User: What surface of the target does this binder cover? The target is a YbjN domain-containing protein from Corynebacterium, possibly just one domain, and the binder is a 93-residue minibinder.

Target: MSEQKIPALTFERVTDAMKGFHITLWPTEDPNVATANLNGFRVTFALLNSVLIVRADNPTDLSSDSGVPTLHLAANQVNCSGFGVKAVVADREENLMVRTECDLPIAAGISEEQLSAALRGAVDEVLAGQERVAQAAEGLLDQQKGS

Starting binder: MDLEEFLEEFEEFLENPPENEEDQLEELKEILELMKEFFSSLGDDDWDDRWKLRILFYSMRREFRKFKRKFGEEGAEELEEEIEEFEEVLAEQ

This is the structural model for those sequences.
Amino acid sequence: MSEQKIPALTFERVTDAMKGFHITLWPTEDPNVATANLNGFRVTFALLNSVLIVRADNPTDLSSDSGVPTLHLAANQVNCSGFGVKAVVADREENLMVRTECDLPIAAGISEEQLSAALRGAVDEVLAGQERVAQAAEGLLDQQKGS
Amino acid sequence: MDLEEFLEEFEEFLENPPENEEDQLEELKEILELMKEFFSSLGDDDWDDRWKLRILFYSMRREFRKFKRKFGEEGAEELEEEIEEFEEVLAEQ
């Protein structure tokens, strides 16, 4: 009997798995990159050199030139806590944006069940990361008020 | 209503929330009650729907945070407590 080979990851399999969740990814100019709006979060999916990347972007109401480092400190707390997500504050526009990212190096081959679980987990982690940054920022602000 | 219809109603709230404080707070309360109802109807094997509710909960927390920033924390204490209690229920997975 032949051994079943676990197929290599392709971006079409990412798109198909998300469609199985009833989530249609919107294409970009890059065929290995697509986005979704998940209940108001903009989430980007990318496959680069066998790394599956899931990224959430959350613009805030904080001005980029406010001079208040609260979000940057909060993102640093999340990054230092050992969660599997990376948090960054970007200030390219008038308001600060919090970006969380999960980078999953995919071993040779991934089953459909493994892919579905990885995608659910990565989406959950990047959105949980957004919540962790927001909670850390609130905690920092509460410490300032309490002093 | 089913989960997909609920998700569509939440999207409508995101695009067009009530402008006054009392109406927006009441709608957030209704959203949380619907999330609790859907969660209570799910079995242990409903992995995709439980995952979708967790994603929705993150979005609801963000919207409640925006609410408090816009209108202050007065009058929102009961909803905040309910949100924290439900978060503990979701975390037991």
């Amino acid at each position: 009997m032949s051994e079943q080979k676990i197929p290599a990851l392709t971006f079409e399999r990412v798109t198909d798995a998300m469609k199985g969740f009833h989530i249609t990814l919107w294409p970009t100019e890059d065929p290995n990159v697509a986005t979704a709006n998940l209940n108001g979060f903009r989430v980007t999916f990318a496959l680069l050199n066998s790394v599956l990347i899931v990224r959430a972007d959350n613009p805030t109401d904080l001005s980029s030139d406010s001079g208040v480092p609260t979000l940057h400190l909060a993102a640093n707390q999340v990054n230092c806590s050992g969660f599997g997500v990376k948090a960054v504050v970007a200030d390219r526009e008038e308001n600060l944006m919090v970006r969380t990212e999960c980078d999953l190096p995919i071993a040779a081959g991934i089953s459909e069940e493994q892919l579905s679980a990885a995608l659910r987990g990565a989406v959950d982690e990047v959105l949980a990361g957004q919540e962790r940054v927001a909670q850390a920022a609130e905690g920092l602000l509460d410490q300032q008020k309490g002093s | 209503m089913d989960l997909e219809e609920f998700l569509e109603e939440f999207e409508e709230f995101l695009e067009n929330p009530p402008e006054n404080e009392e109406d927006q707070l009441e709608e957030l309360k209704e959203i949380l009650e619907l999330m609790k109802e859907f969660f209570s109807s799910l079995g242990d094997d409903d992995w995709d729907d439980r995952w979708k509710l967790r994603i929705l909960f993150y979005s609801m927390r963000r919207e409640f945070r925006k609410f408090k920033r816009k209108f202050g924390e007065e009058g929102a204490e009961e909803l905040e407590e309910e949100i924290e209690e439900f978060e503990e229920v979701l975390a037991e997975q």

Expert: The binder's third helix lies along the target helix spanning Arg120 to Glu138, reaching Phe21 and the loop around Asn39. Its first helix also meets that loop. Structures and binding effects here are computed estimates, not measurements. Each design is compared with the best so far, the working design.

User: Binder Asp48 rests against target Phe21 and forms a salt bridge with Arg120. True or false: p.Asp48Ser strengthens predicted binding.

Expert: False; predicted binding gets much weaker. Ser48 makes no lasting contact and is probably too small to cover Phe21.

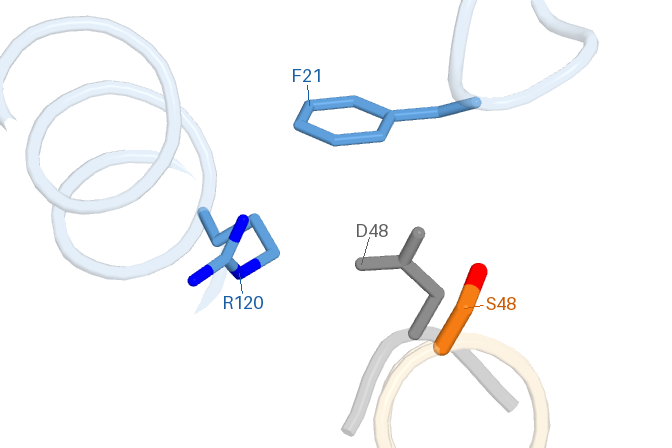
Binder p.Asp48Ser near target Phe21 and Arg120, with the old side chain gray, the new orange and target residues blue. Throughout, dashed lines are the polar contacts of just the one model drawn; a bond that most other predictions lack is treated as absent in the text.

User: Binder Arg54 pairs with target Asp124. How does p.Arg54Phe compare with the working design?

Expert: It is predicted to underperform badly, with no reliable binding arrangement. A phenyl ring cannot balance aspartate's charge, which may explain this.

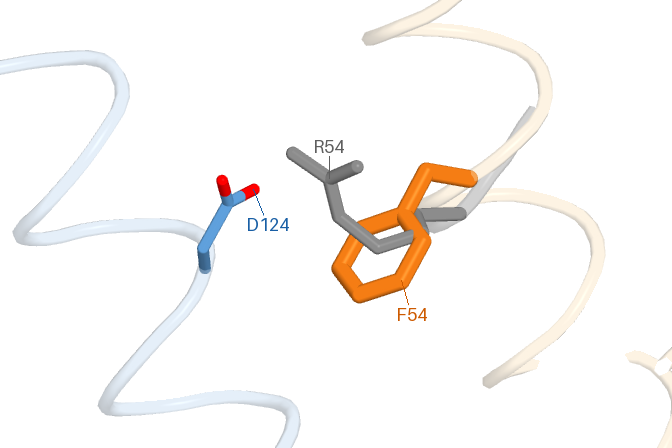
Binder p.Arg54Phe near target Asp124.

User: Binder Arg65 forms salt bridges with target Glu131 and Glu138 and touches Ala134. If built, would p.Arg65Leu beat the working design?

Expert: Probably not; it is predicted to fall far short, and its placement becomes uncertain. This acidic patch seems to need a long, positive side chain.

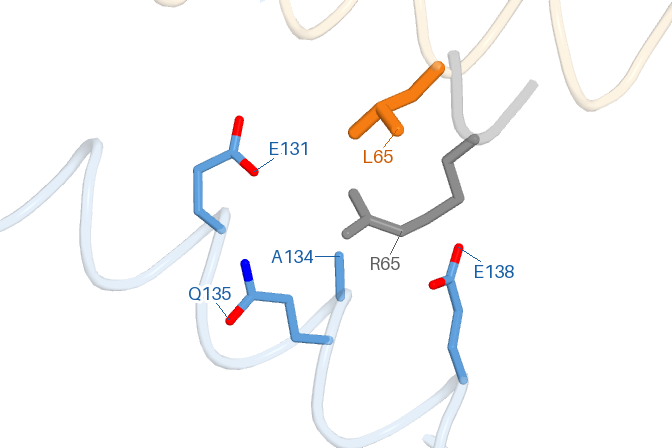
Binder p.Arg65Leu near target Glu131, Ala134, Gln135 and Glu138.

User: Binder Trp51 nestles among target Phe21, Ile23, Arg120 and Val123, hydrogen-bonding to Arg120's backbone. Binder Ser59 touches Asn39 and bonds to its backbone. Does p.Trp51Glu with p.Ser59Thr make a poorer binder?

Expert: Yes, a far poorer one in the predictions, with no dependable docking position. Charge in a greasy pocket is a plausible cause, but threonine's extra methyl could also interfere.

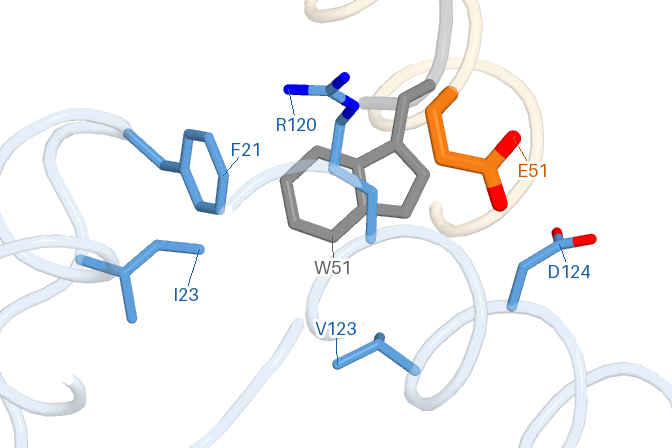
Binder p.Trp51Glu, overlaid on the earlier design's pose, near target Phe21, Ile23, Arg120 and Val123.

User: Binder Lys52 hydrogen-bonds to the backbone of target Phe21. How does p.Lys52Leu change affinity?

Expert: The predictions lower it sharply. Leu52 only grazes Phe21 and cannot supply that bond, a likely contributor. Binder Arg62 also loses its bond to target Gly40, though binder Ile55 gains contact with Asp124.

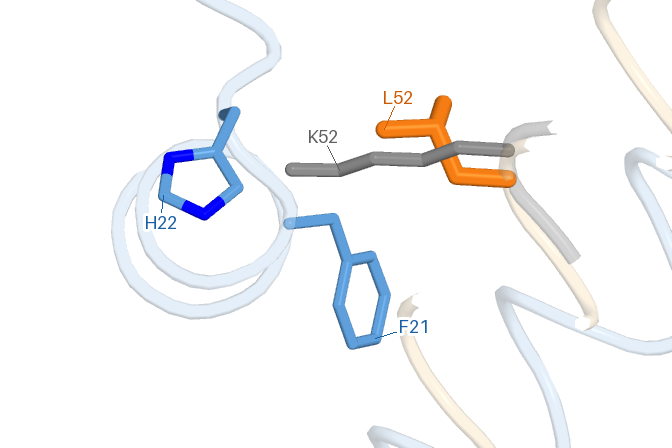
Binder p.Lys52Leu near target Phe21 and His22.

User: Binder Ile55 touches target Val123 and Leu127, while binder Tyr58 hydrogen-bonds to Asp124 and lies against Leu127 and Ala128. True or false: p.Ile55Trp with p.Tyr58Ile strengthens predicted binding.

Expert: False; predicted binding gets weaker. Trp55 keeps only Leu127, and Ile58 meets Phe41, Leu127 and Glu131. Binder Trp51 switches its hydrogen bond from Arg120 to Asp124. Either poorer packing or the missing tyrosine hydroxyl could be responsible.

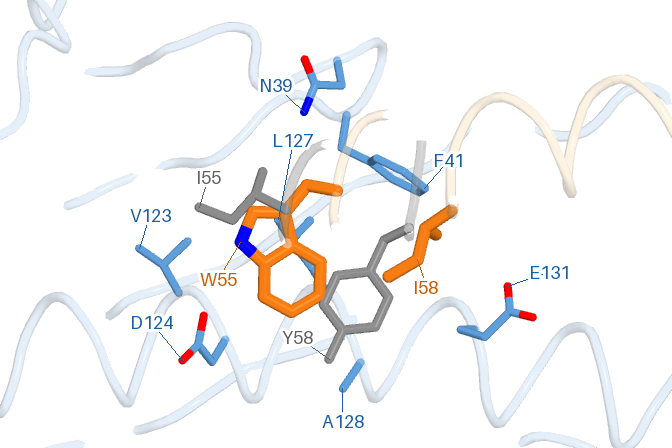
Binder p.Ile55Trp and p.Tyr58Ile near target Phe41, Val123, Asp124 and Leu127.

User: Binder Asp48 still contacts target Phe21 and Arg120. How does p.Asp48Val compare with the working design?

Expert: It is predicted to outperform it and becomes the working design. Val48 gives up the salt bridge but stays against Phe21. Binder Ile55 gains target Leu38 and Asn39, and binder Tyr58 gains Glu131. Taken with serine's result, this suggests that covering the ring matters more than charge.

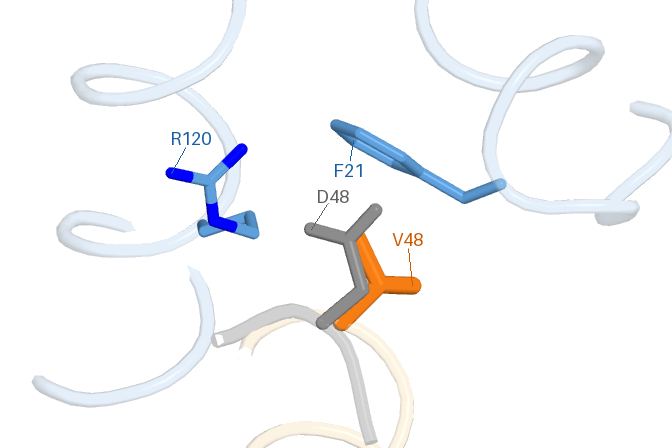
Binder p.Asp48Val near target Phe21 and Arg120.

User: Binder Glu11, in the first helix, hydrogen-bonds to target Asn37. Binder Arg62 bonds to Asn58 and Gly40's backbone and touches Phe41. Would p.Glu11Lys with p.Arg62His beat the working design?

Expert: Probably not; it is expected to fall well short, and no convincing complex emerges. Histidine may lack arginine's reach, but the charge reversal at position 11 could also contribute.

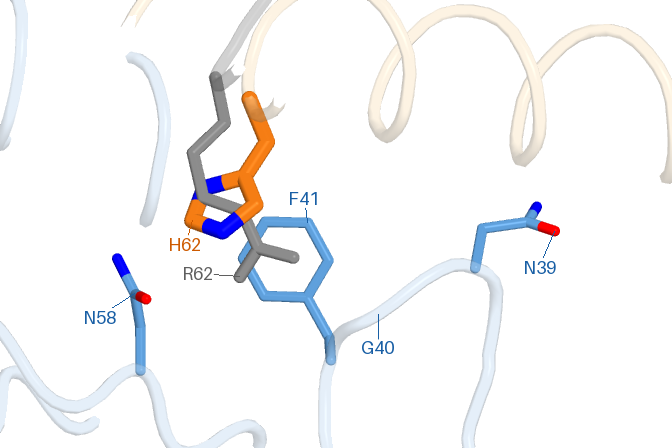
Binder p.Arg62His near target Gly40, Phe41 and Asn58.

User: Back at binder Lys52, bonded to target Phe21's backbone, does p.Lys52Asn make a poorer binder?

Expert: Yes, a poorer one as modelled. Asn52 keeps the bond, perhaps why it suffers less than leucine did. Contacts shift elsewhere, with binder Glu11 releasing target Asn37 and binder Ile55 leaving Asn39. Lysine's length or charge may matter too.

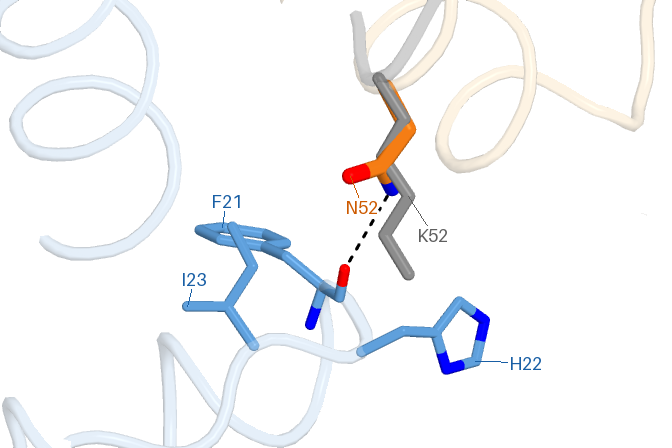
Binder p.Lys52Asn near target Phe21, His22 and Ile23.

User: Binder Trp51 fills the pocket of target Phe21, Ile23, Arg120 and Val123. How does p.Trp51Phe change affinity?

Expert: Predicted affinity is about unchanged, so the working design stays. Phe51 loses Ile23 and the backbone bond but keeps Phe21, Arg120 and Val123. A smaller aromatic ring apparently suffices.

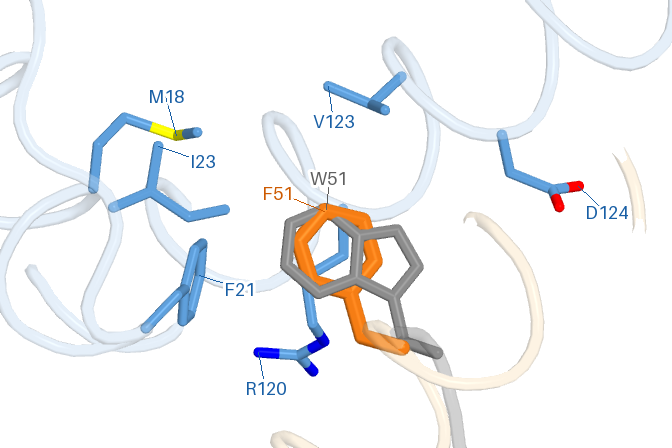
Binder p.Trp51Phe near target Phe21, Ile23, Arg120 and Val123.

User: Binder Leu56 now only brushes target Asn39. True or false: p.Leu56Pro strengthens predicted binding.

Expert: False; predicted binding gets much weaker. Pro56 does sit against Asn39, but proline cannot donate a backbone hydrogen bond and probably distorts the main binding helix.

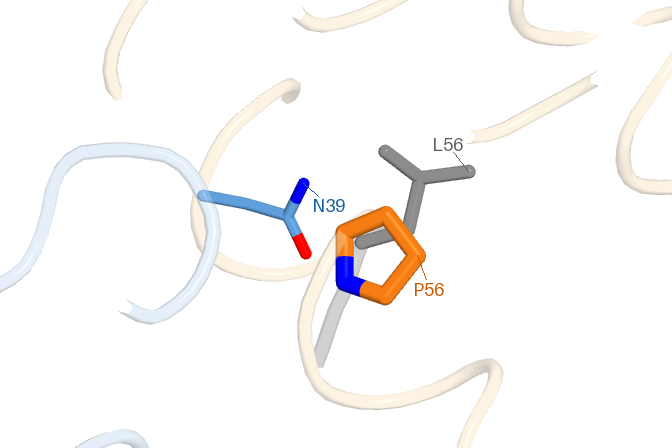
Binder p.Leu56Pro near target Asn39.

User: Binder Arg54 retains its salt bridge to target Asp124. How does p.Arg54Met compare with the working design?

Expert: It is predicted to underperform greatly. Met54 finds no stable partner. Since both flexible methionine and aromatic phenylalanine fare badly, the positive charge is probably what counts.

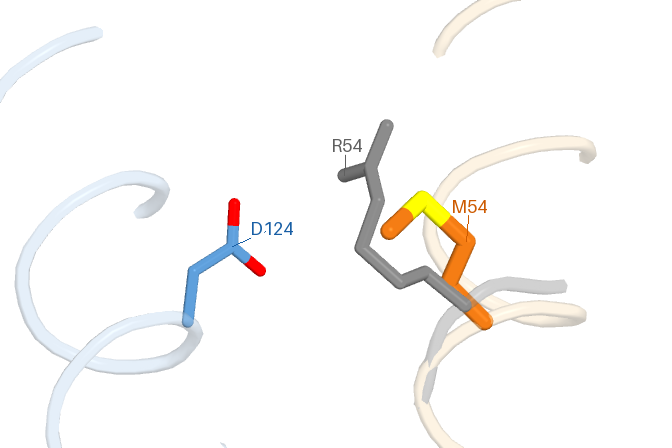
Binder p.Arg54Met near target Asp124.

User: Binder Glu11 hydrogen-bonds to target Asn37. Would p.Glu11Asn beat the working design?

Expert: Most likely, yes, by the predictions, and it is carried forward. Asn11 bonds to target Asn39 instead. The shorter, neutral amide may fit better beside this loop, which binder Phe10 and Leu14 also touch at the start.

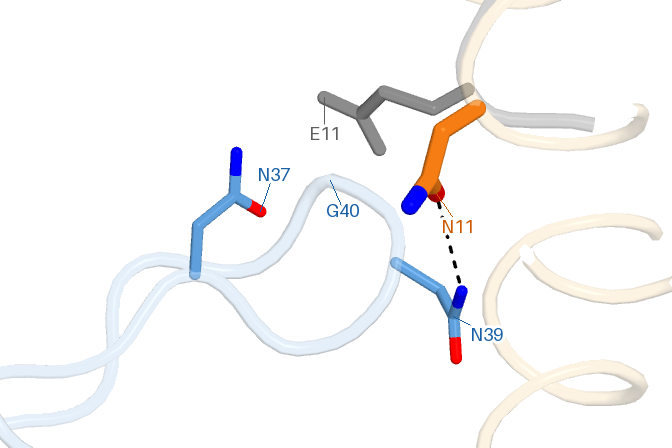
Binder p.Glu11Asn near target Asn37, Asn39 and Gly40.

User: Binder Trp47 hardly reaches target Arg120, and binder Trp51 occupies the pocket beside Phe21. Does p.Trp47Glu with p.Trp51Phe make a poorer binder?

Expert: No, a better one as computed, and both replacements enter the working design. Glu47 forms a salt bridge with Arg120, Phe51 touches Phe21, Arg120 and Val123, and binder Tyr58 gains a hydrogen bond to Asp124. Phe51 alone made little difference earlier, hinting at position 47 or the combination, though Glu47 is untested alone.

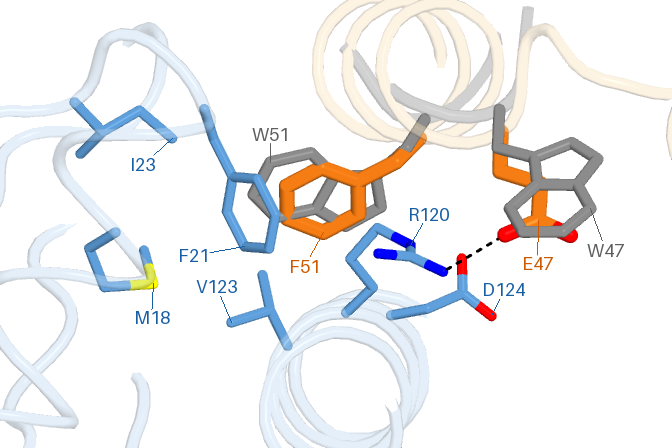
Binder p.Trp47Glu and p.Trp51Phe near target Phe21, Arg120, Val123 and Asp124.

User: Binder Glu47 now pairs with target Arg120. How does p.Glu47Asp change affinity?

Expert: The predictions leave it roughly unchanged, and Glu47 stays. The shorter Asp47 scarcely contacts Arg120, so the salt bridge itself seems dispensable. A nearby negative charge, or simply removing tryptophan, may be enough.

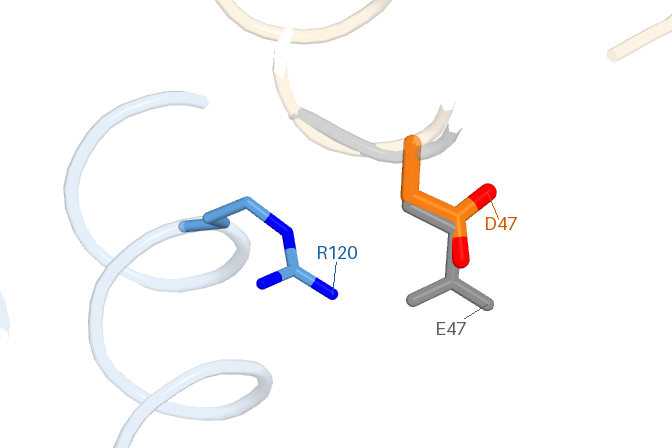
Binder p.Glu47Asp near target Arg120.

User: Binder Phe51 sits against target Phe21, Arg120 and Val123. True or false: p.Phe51Ile strengthens predicted binding.

Expert: False; predicted binding gets far weaker, and the binder's position is no longer well defined. Isoleucine is hydrophobic too, so the pocket probably needs a broad, flat ring.

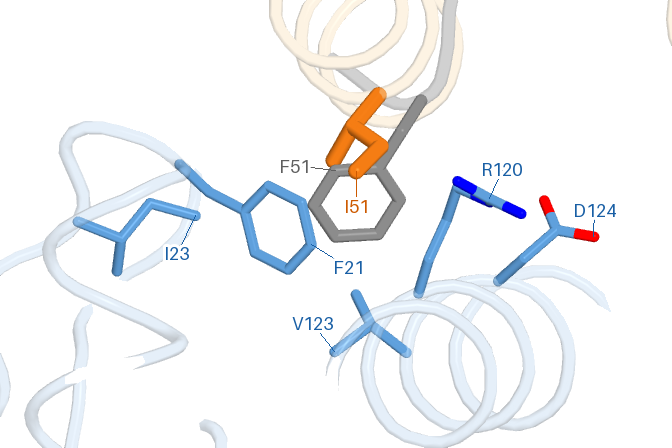
Binder p.Phe51Ile near target Phe21, Ile23, Arg120 and Val123.

User: Which design is best overall?

Expert: The one carrying p.Glu11Asn, p.Trp47Glu, p.Asp48Val and p.Trp51Phe. It is predicted to bind far better than the starting binder, with a confidently modelled interface.

Final binder: MDLEEFLEEFNEFLENPPENEEDQLEELKEILELMKEFFSSLGDDDEVDRFKLRILFYSMRREFRKFKRKFGEEGAEELEEEIEEFEEVLAEQ

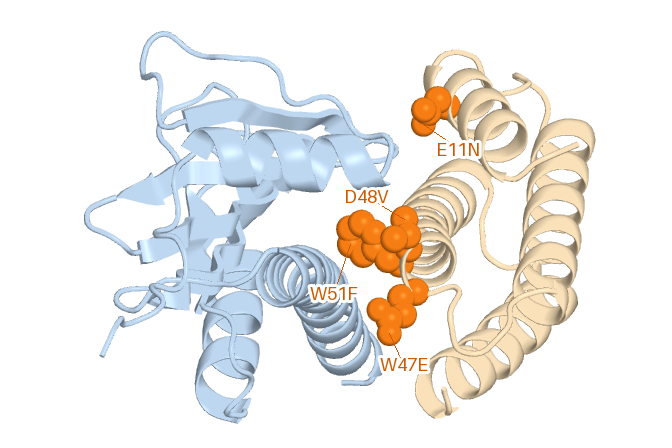
The final complex, with the target pale blue, the binder pale orange and side chains that differ from the start as orange spheres.

User: What does this target want from a binder?

Expert: Around target Phe21, the predictions favor an aromatic ring at binder position 51, a compact hydrophobic side chain such as valine at 48, and lysine at 52 reaching the backbone. They favor positive charges opposite the target's acids: binder Arg54 for Asp124, and binder Arg65 for Glu131 and Glu138. Asparagine suits position 11 beside target Asn39, and either acidic residue serves at 47 near Arg120.

Binder Ile55 and Tyr58 cover target Leu127, while binder Ser59 and Arg62 hold the loop at Asn39 and Gly40. These look worth keeping, although they change only in paired replacements.

The predictions argue against hydrophobic replacements at 52, 54 or 65, serine at 48, a nonaromatic residue at 51, and proline within the binding helix.